# Design review: a nanobody against a Flavobacteriia monooxygenase

The target was an antibiotic biosynthesis monooxygenase from Flavobacteriia.

Target sequence: MTTKVITRLVHLQITIDRCADFEAFVGPRMGRIAAQPGCLGVRLLHGQPGHYFTVSEWVEEKDLEAYRDSSLFAEIWPTVKPWFAAKAEAWTTTQIPF

Starting nanobody: QVQLQESGGGLVQAGGSLRLSCAASGNISSIYFQGWYRQAPGKEREFVAGITHKGYTTYADSVKGRFTISRDNAKNTVYLQMNSLKPEDTAVYYCAVDLRDDSWDDFDDTYWGQGTQVTVSS

Structure prediction before any mutation:
């Protein structure tokens, strides 16, 4: 009945020398991600050195797919990819209610 | 497996133009993104320009207004028209393609060309 809200988790490892570049490029663009159709919120998180996470929520899976096909994603992803220290990881999840 | 064939590099005077080509062959059905990166001596590889399967183009700020990417879908070939070249554009230019499978929980695999040298002299 109600479409399930999804949570998209992305883990990126960024080379230490490029972490400042990554934050300076991605940080200002987070608001544009949050403004994508069907986006309910997005956070950029930093863990241990070089480890970053994005946590985003979407009304439904098709909204996430539309973002991944968007000009905004095409602006961001190719730019940051040379800075990866390891292959990016991502998970699409749904909340288990309790 | 994807094979990439780059061409069009060379030596050019500042202010001149070059056109790079990159033809993709092999298992190309999942190509999501095609583009160019460059690496200057002593520097890390950086993004230059790219085009998505839907036709959206994106450019690094350093080349906007001077470089134009285009694609011939029938040949699975992308072109980089480089105008108003500067000595700081000197680098090895690498063609890259990103493949995306049907699982949106997986991230793209990137295939790289061998690189073509572009040298801009003053």
């Amino acid at each position: 009945m109600t479409t399930k809200v999804i949570t998209r988790l992305v883990h990126l490892q960024i080379t230490i020398d490029r972490c400042a570049d990554f934050e300076a490029f991605v940080g200002p663009r987070m608001g544009r991600i949050a403004a994508q159709p069907g986006c309910l919120g997005v956070r950029l998180l930093h863990g241990q050195p070089g480890h970053y996470f994005t946590v985003s929520e979407w009304v439904e899976e098709k909204d996430l797919e539309a973002y991944r096909d968007s000009s905004l994603f095409a602006e961001i992803w190719p730019t940051v990819k040379p800075w990866f220290a390891a292959k990016a990881e991502a998970w699409t999840t749904t909340q288990i209610p309790f | 497996q994807v094979q990439l064939q780059e061409s069009g590099g060379g030596l050019v005077q500042a202010g001149g133009s070059l056109r790079l080509s990159c033809a993709a062959s092999g298992n190309i059905s999942s190509i999501y993104f095609q583009g160019w990166y460059r690496q200057a001596p002593g520097k890390e590889r950086e993004f230059v320009a790219g085009i998505t399967h839907k036709g959206y183009t994106t450019y690094a700020d350093s080349v906007k207004g001077r470089f134009t990417i285009s694609r011939d879908n029938a040949k699975n070939t992308v072109y980089l028209q480089m105008n108003s070249l500067k000595p700081e554009d000197t680098a090895v230019y690498y063609c890259a393609v990103d493949l995306r499978d049907d699982s949106w929980d997986d991230f793209d695999d990137t295939y790289w060309g061998q690189g073509t040298q572009v040298t801009v002299s003053s």

All structures and binding changes described here were computed predictions, and none was checked by experiment.

## Trial 1: Phe33Tyr and Asp108Asn

In the starting binder, Phe33 in CDR1 rested against the target's Pro78, while Asp108 in CDR3 only grazed target residues Arg68, Trp77 and Lys87. Together, the swaps were predicted to diminish binding.

Tyr33 kept the proline contact and Asn108 hydrogen-bonded to Arg68. Elsewhere, binder Asp106 gained salt bridges to target Arg8 and Arg68, but binder Lys54 lost its bridge to target Asp69. These mixed changes offered no clear explanation, and the starting design remained the baseline.

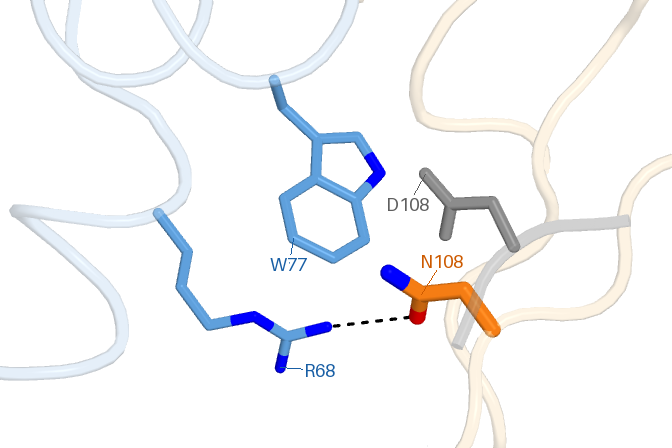
Asp108Asn beside target Arg68 and Trp77, with the old side chain gray, the new one orange and target residues blue. In every panel, a dashed line is a polar contact in that particular model; the discussion ignores those that don't recur across predictions.

## Trial 2: Arg100Phe

Arg100 in CDR3 lay against the target's Arg68, despite their like charges, and formed a salt bridge with target Asp69. Phenylalanine here was predicted to destabilize the complex.

The ring found no lasting contact. Losing the salt bridge probably cost more than relieving the repulsion returned, and arginine stayed.

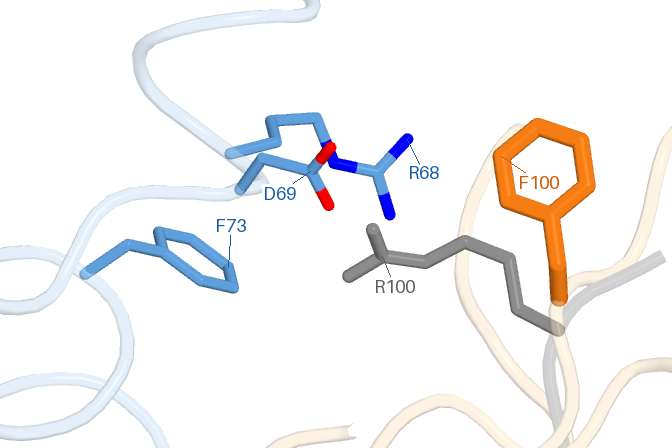
Arg100Phe with the target's Arg68, Asp69 and Phe73.

## Trial 3: Phe33Tyr and Asp98Glu

This trial added a hydroxyl to binder Phe33, over target Pro78, and lengthened CDR3's Asp98, the salt-bridge partner of target Lys81. Predicted binding diminished, so neither swap was kept.

Tyr33 still met Pro78, and Glu98 retained the bridge while adding a hydrogen bond to target Trp77. The contacts did not explain the decline. Tyr33 was shared with trial 1, but without a test on its own it could not be blamed.

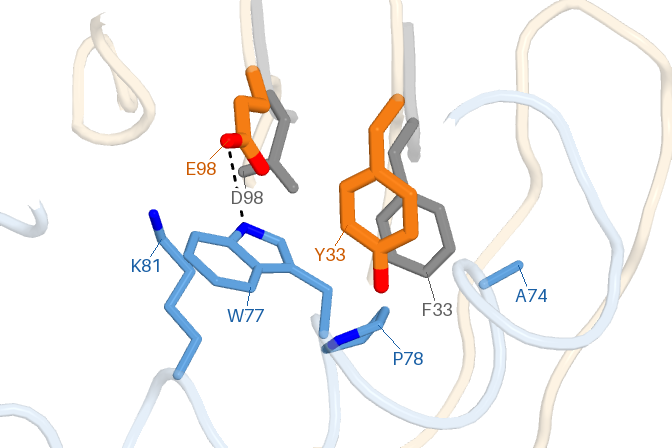
Asp98Glu and Phe33Tyr near target Ala74, Trp77, Pro78 and Lys81.

## Trial 4: Tyr32Glu and Asp108Trp

Tyr32 in CDR1 hydrogen-bonded to the backbone of target Arg68, whereas binder Asp108 was only loosely engaged. Replacing both was predicted to destabilize the complex, and the baseline stood.

Trp108 settled against the target's Phe73 and Trp77, but Glu32 brought a negative charge close to target Asp69. That repulsion, with the loss of the tyrosine's bond, may have outweighed the new aromatic contact.

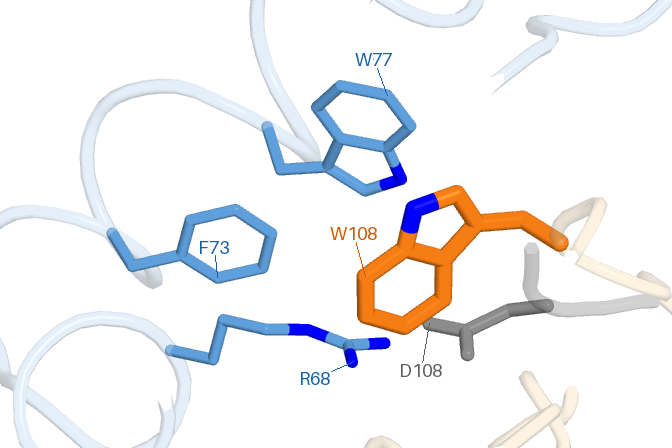
Asp108Trp alongside target Arg68, Phe73 and Trp77.

## Trial 5: Asp105Pro and Phe107Ile

Both swaps lay in CDR3. Asp105 had hydrogen-bonded to the backbone of target Thr92, and Phe107 had nestled among target Val10, Trp77, Ala88 and Ala90. The pair was predicted to boost binding and entered the baseline.

Pro105 lay against target Glu89 and Trp91, and Ile107 against target Lys87. Between them, binder Asp106 gained a salt bridge to target Arg8 and a backbone-to-backbone hydrogen bond with Ala90. A stiffer loop with a smaller side chain at 107 may have fitted this target strand better, although neither swap could be credited alone.

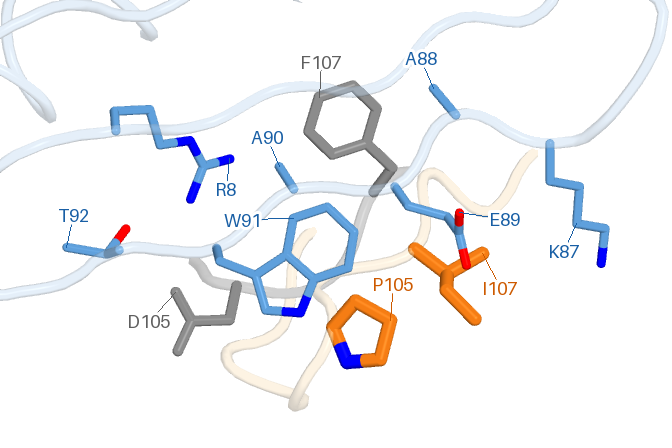
Phe107Ile and Asp105Pro with target Arg8 and the stretch from Lys87 to Thr92.

## Trial 6: Phe33Leu and Asp98Ile

Aliphatic side chains replaced binder Phe33, which touched target Pro78, and binder Asp98, which paired with target Lys81. The swaps were predicted to stabilize the complex, and both were carried forward.

Leu33 and Ile98 shared Pro78, and Ile98 also leaned on Lys81. Nearby, binder Tyr32 gained contact with target Phe73 and a hydrogen bond to the backbone of target Ala74. A proline ring and a lysine's hydrocarbon stem offer a nonpolar surface, and covering it may have been worth more than the salt bridge.

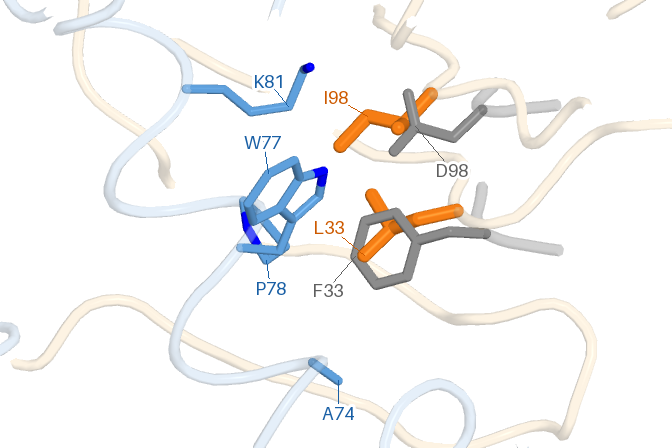
Asp98Ile and Phe33Leu beside target Ala74, Trp77, Pro78 and Lys81.

## Trial 7: Ile98Leu

Binder Ile98, in contact with target Pro78 and Lys81, was exchanged for its isomer. Predicted binding was essentially unchanged, so isoleucine remained.

Leu98 held Pro78 but no longer touched Lys81. The position seemed to tolerate either branching pattern in a nonpolar side chain of this size.

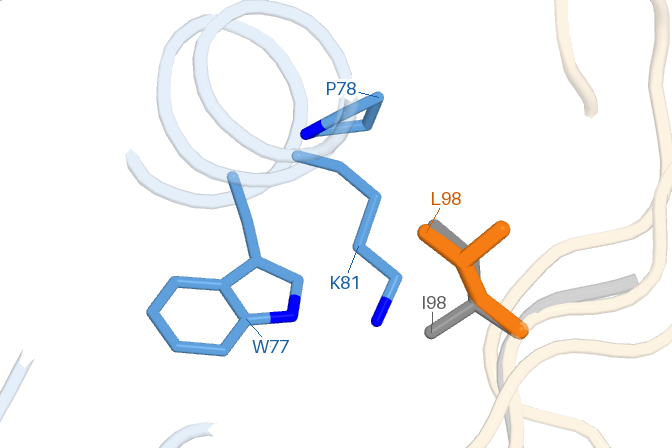
Ile98Leu with target Trp77, Pro78 and Lys81.

## Trial 8: Ile107Leu

The same exchange was made at binder Ile107, which sat against target Lys87. It left the predicted stability of the complex about where it was, and was not adopted.

Leu107 touched target Glu89 instead, apparently trading one contact along the strand for a comparable one.

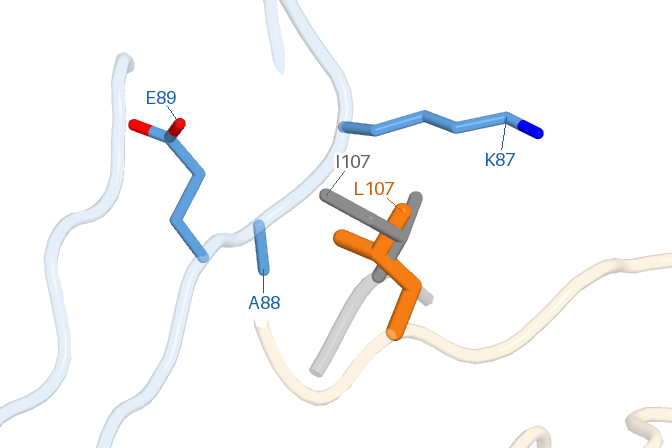
Ile107Leu near target Lys87, Ala88 and Glu89.

## Trial 9: Arg100Gln and Asp108Leu

Binder Arg100 bridged to target Asp69 and bonded to the backbone of target Arg68. Binder Asp108 had by now acquired a hydrogen bond to target Trp77, a salt bridge to target Lys81 and backbone pairing with target Ala88. The double swap was predicted to diminish binding sharply and was discarded.

The nanobody could not be placed reliably, leaving no new contacts to interpret. Stripping both charged anchors from CDR3 was a plausible cause, though their shares could not be separated.

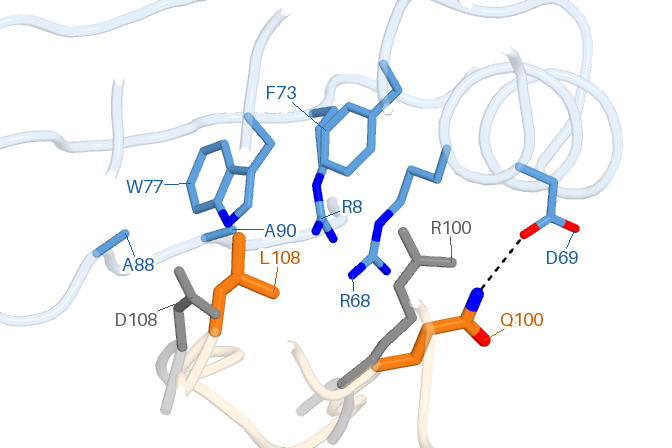
Asp108Leu and Arg100Gln with target residues including Arg68, Asp69, Trp77 and Ala88.

## Trial 10: Ile98Leu and Asp108Pro

Leucine again replaced binder Ile98 beside target Pro78 and Lys81, while proline replaced binder Asp108, the partner of target Trp77, Lys81 and Ala88. This combination was predicted to destabilize the complex and was set aside.

Leu98 preserved the isoleucine's contacts, but Pro108 made no persistent ones, and binder Asp109 took over the bridge to Lys81. Since Ile98Leu alone had been neutral, proline was the likelier cause: it has neither a carboxylate nor a backbone amide hydrogen.

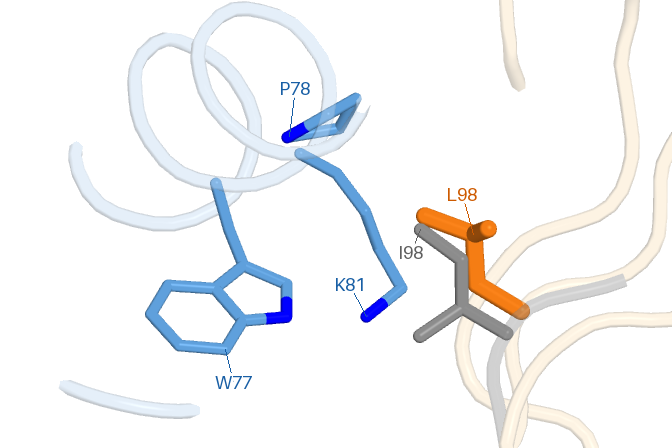
Ile98Leu shown with the target's Trp77, Pro78 and Lys81.

## Trial 11: Asp106Ile

Asp106 in CDR3 formed a salt bridge with target Arg8 and paired its backbone with target Ala90. Isoleucine was predicted to boost binding, giving a new baseline.

Ile106 lay against target Lys87. Binder Pro105 now made the backbone bond to Ala90, while binder Ile107 paired with the backbone of target Ala88 and reached target Trp77. The loop appeared to have shifted its register along the strand, and the improved fit may have repaid the lost salt bridge.

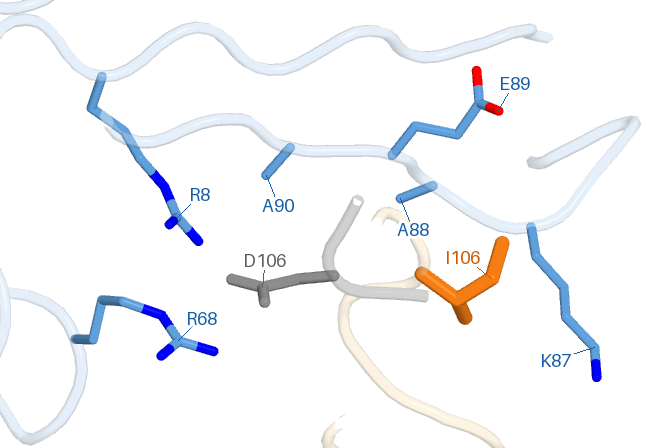
Asp106Ile with target Arg8, Arg68 and Lys87 through Ala90.

## Trial 12: Thr52Asn

Thr52 in CDR2 made only glancing contact with target Ala74. With asparagine in its place, predicted binding diminished, and threonine was retained.

Asn52 hydrogen-bonded to the backbone of target Asp69, and binder Thr58 gained contact with target Glu75. These gains did not account for the result, although a new hydrogen bond need not repay the cost of pulling an amide out of water.

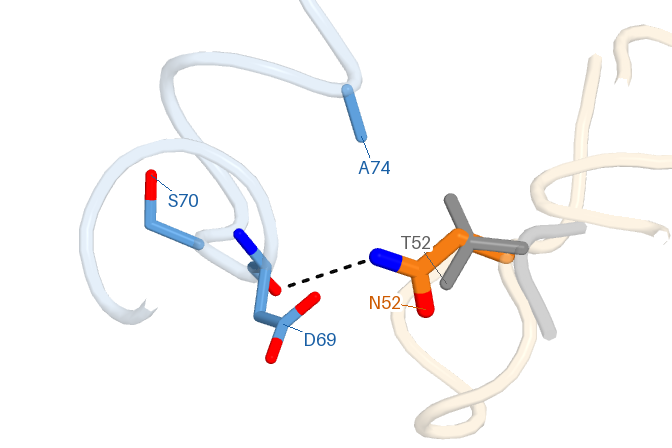
Thr52Asn beside target Asp69, Ser70 and Ala74.

## Trial 13: Thr110Glu

Thr110, late in CDR3, just brushed target Lys81 in this baseline. Glutamate was predicted to destabilize the complex severely, and the swap was dropped.

Glu110 did form a salt bridge with Lys81. However, binder Pro105 lost its hold on target Glu89 and Ala90, and binder Tyr32 lost its bond to target Ala74. Another acid near a lysine already paired with binder Asp108 may have pulled the loop out of alignment.

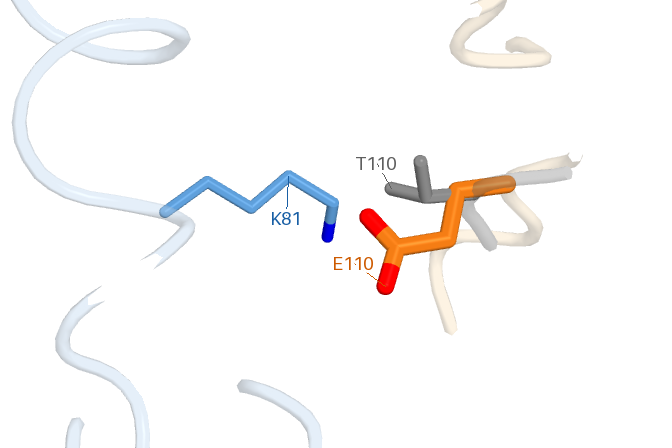
Thr110Glu and the target's Lys81.

## Trial 14: Ser30Gly and Leu99Lys

Neither Ser30 in CDR1 nor Leu99 in CDR3 touched the target consistently. Swapping both was predicted to stabilize the complex, and this design became the baseline.

Gly30 and Lys99 likewise made no sustained contact, and the rest of the interface was unchanged, so contacts did not explain the gain. An effect on loop shape or overall charge was possible, but remained conjecture.

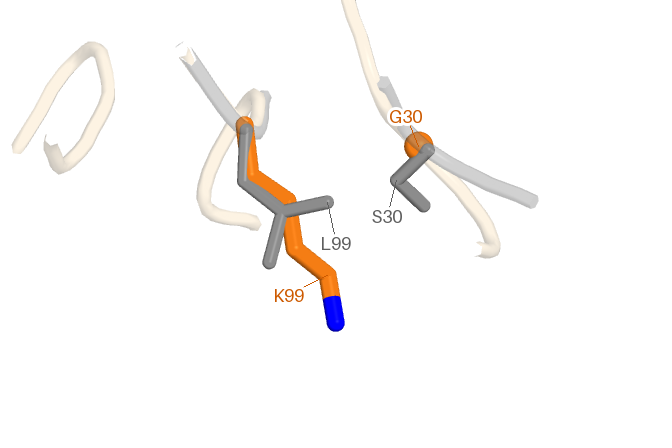
Ser30Gly and Leu99Lys, with no target residue near enough to be drawn.

## Trial 15: Asp108Tyr

Binder Asp108 still hydrogen-bonded to target Trp77 and bridged to target Lys81. Tyrosine was predicted to diminish binding greatly, so aspartate stayed.

No dependable bound arrangement emerged. Because this swap came alone, it gave the clearest sign that the site favored a small acidic side chain, in keeping with the paired trials that had introduced asparagine, tryptophan, leucine or proline.

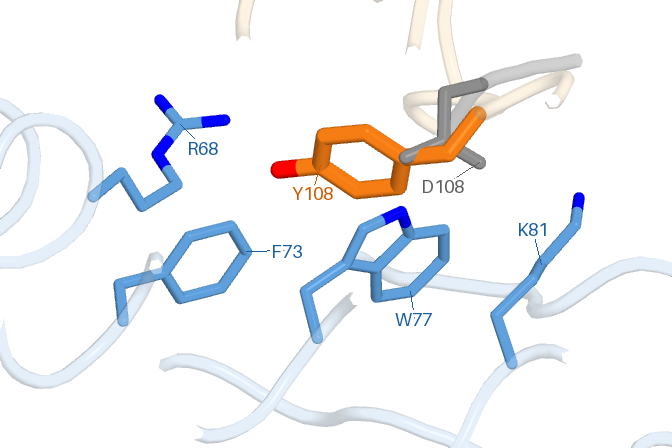
Asp108Tyr with target Arg68, Phe73, Trp77 and Lys81.

## Trial 16: Tyr32Gln

Binder Tyr32 rested against target Phe73 and hydrogen-bonded to the backbone of target Ala74. The swap to glutamine was predicted to destabilize the complex and was not kept.

Gln32 scarcely reached target Asp69, and binder Arg100 lost its backbone bond and close fit to target Arg68. The tyrosine ring probably supported its neighbors as well as making its own contacts, a reading compatible with trial 4.

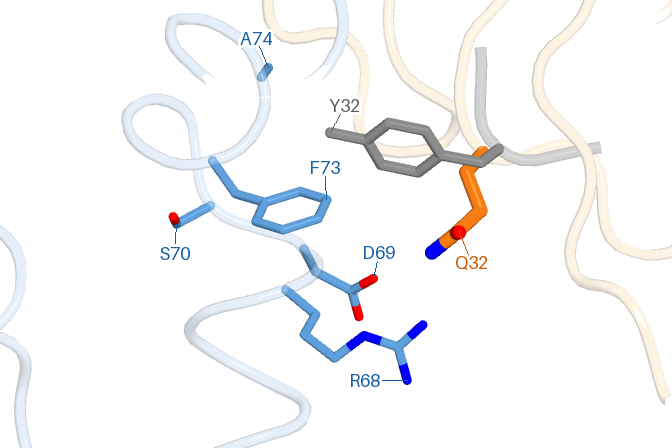
Tyr32Gln near target Arg68, Asp69, Ser70, Phe73 and Ala74.

## The final design and what the target wants

The best design was the baseline set in trial 14, carrying Ser30Gly, Phe33Leu, Asp98Ile, Leu99Lys, Asp105Pro, Asp106Ile and Phe107Ile. Together these swaps were predicted to boost binding greatly over the start, and the interface was modelled with confidence.

Final nanobody: QVQLQESGGGLVQAGGSLRLSCAASGNISGIYLQGWYRQAPGKEREFVAGITHKGYTTYADSVKGRFTISRDNAKNTVYLQMNSLKPEDTAVYYCAVIKRDDSWPIIDDTYWGQGTQVTVSS

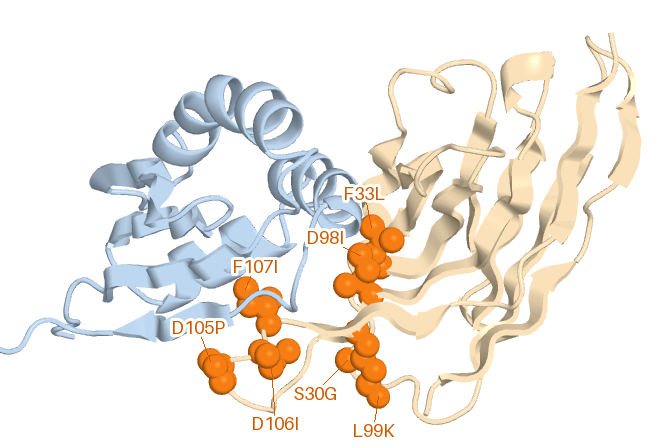
The whole final complex, with the target pale blue, the binder pale orange and side chains that differ from the start as orange spheres.

Along the target strand from Lys87 to Trp91, the predictions favored a nonpolar CDR3 segment able to pair backbone to backbone: proline at 105, isoleucine at 106 and an aliphatic residue at 107. Over target Pro78, they favored binder Leu33 combined with isoleucine or leucine at 98. Binder framework residues Tyr37 and Phe47 also contacted this region, but were never varied.

The predictions also favored keeping specific polar anchors on the binder. These were Asp108 for target Trp77 and Lys81, Arg100 for target Asp69 and the Arg68 backbone, and Tyr32 for target Phe73 and the Ala74 backbone. Binder Gly30 and Lys99 were favored as a pair, for no evident reason.

The swaps to avoid, by these predictions, were replacements of those anchors, above all Asp108, along with glutamate at binder position 110 and asparagine at 52. An added salt bridge or hydrogen bond was a poor guide to predicted binding, especially when it came at the expense of the loop's fit along the strand.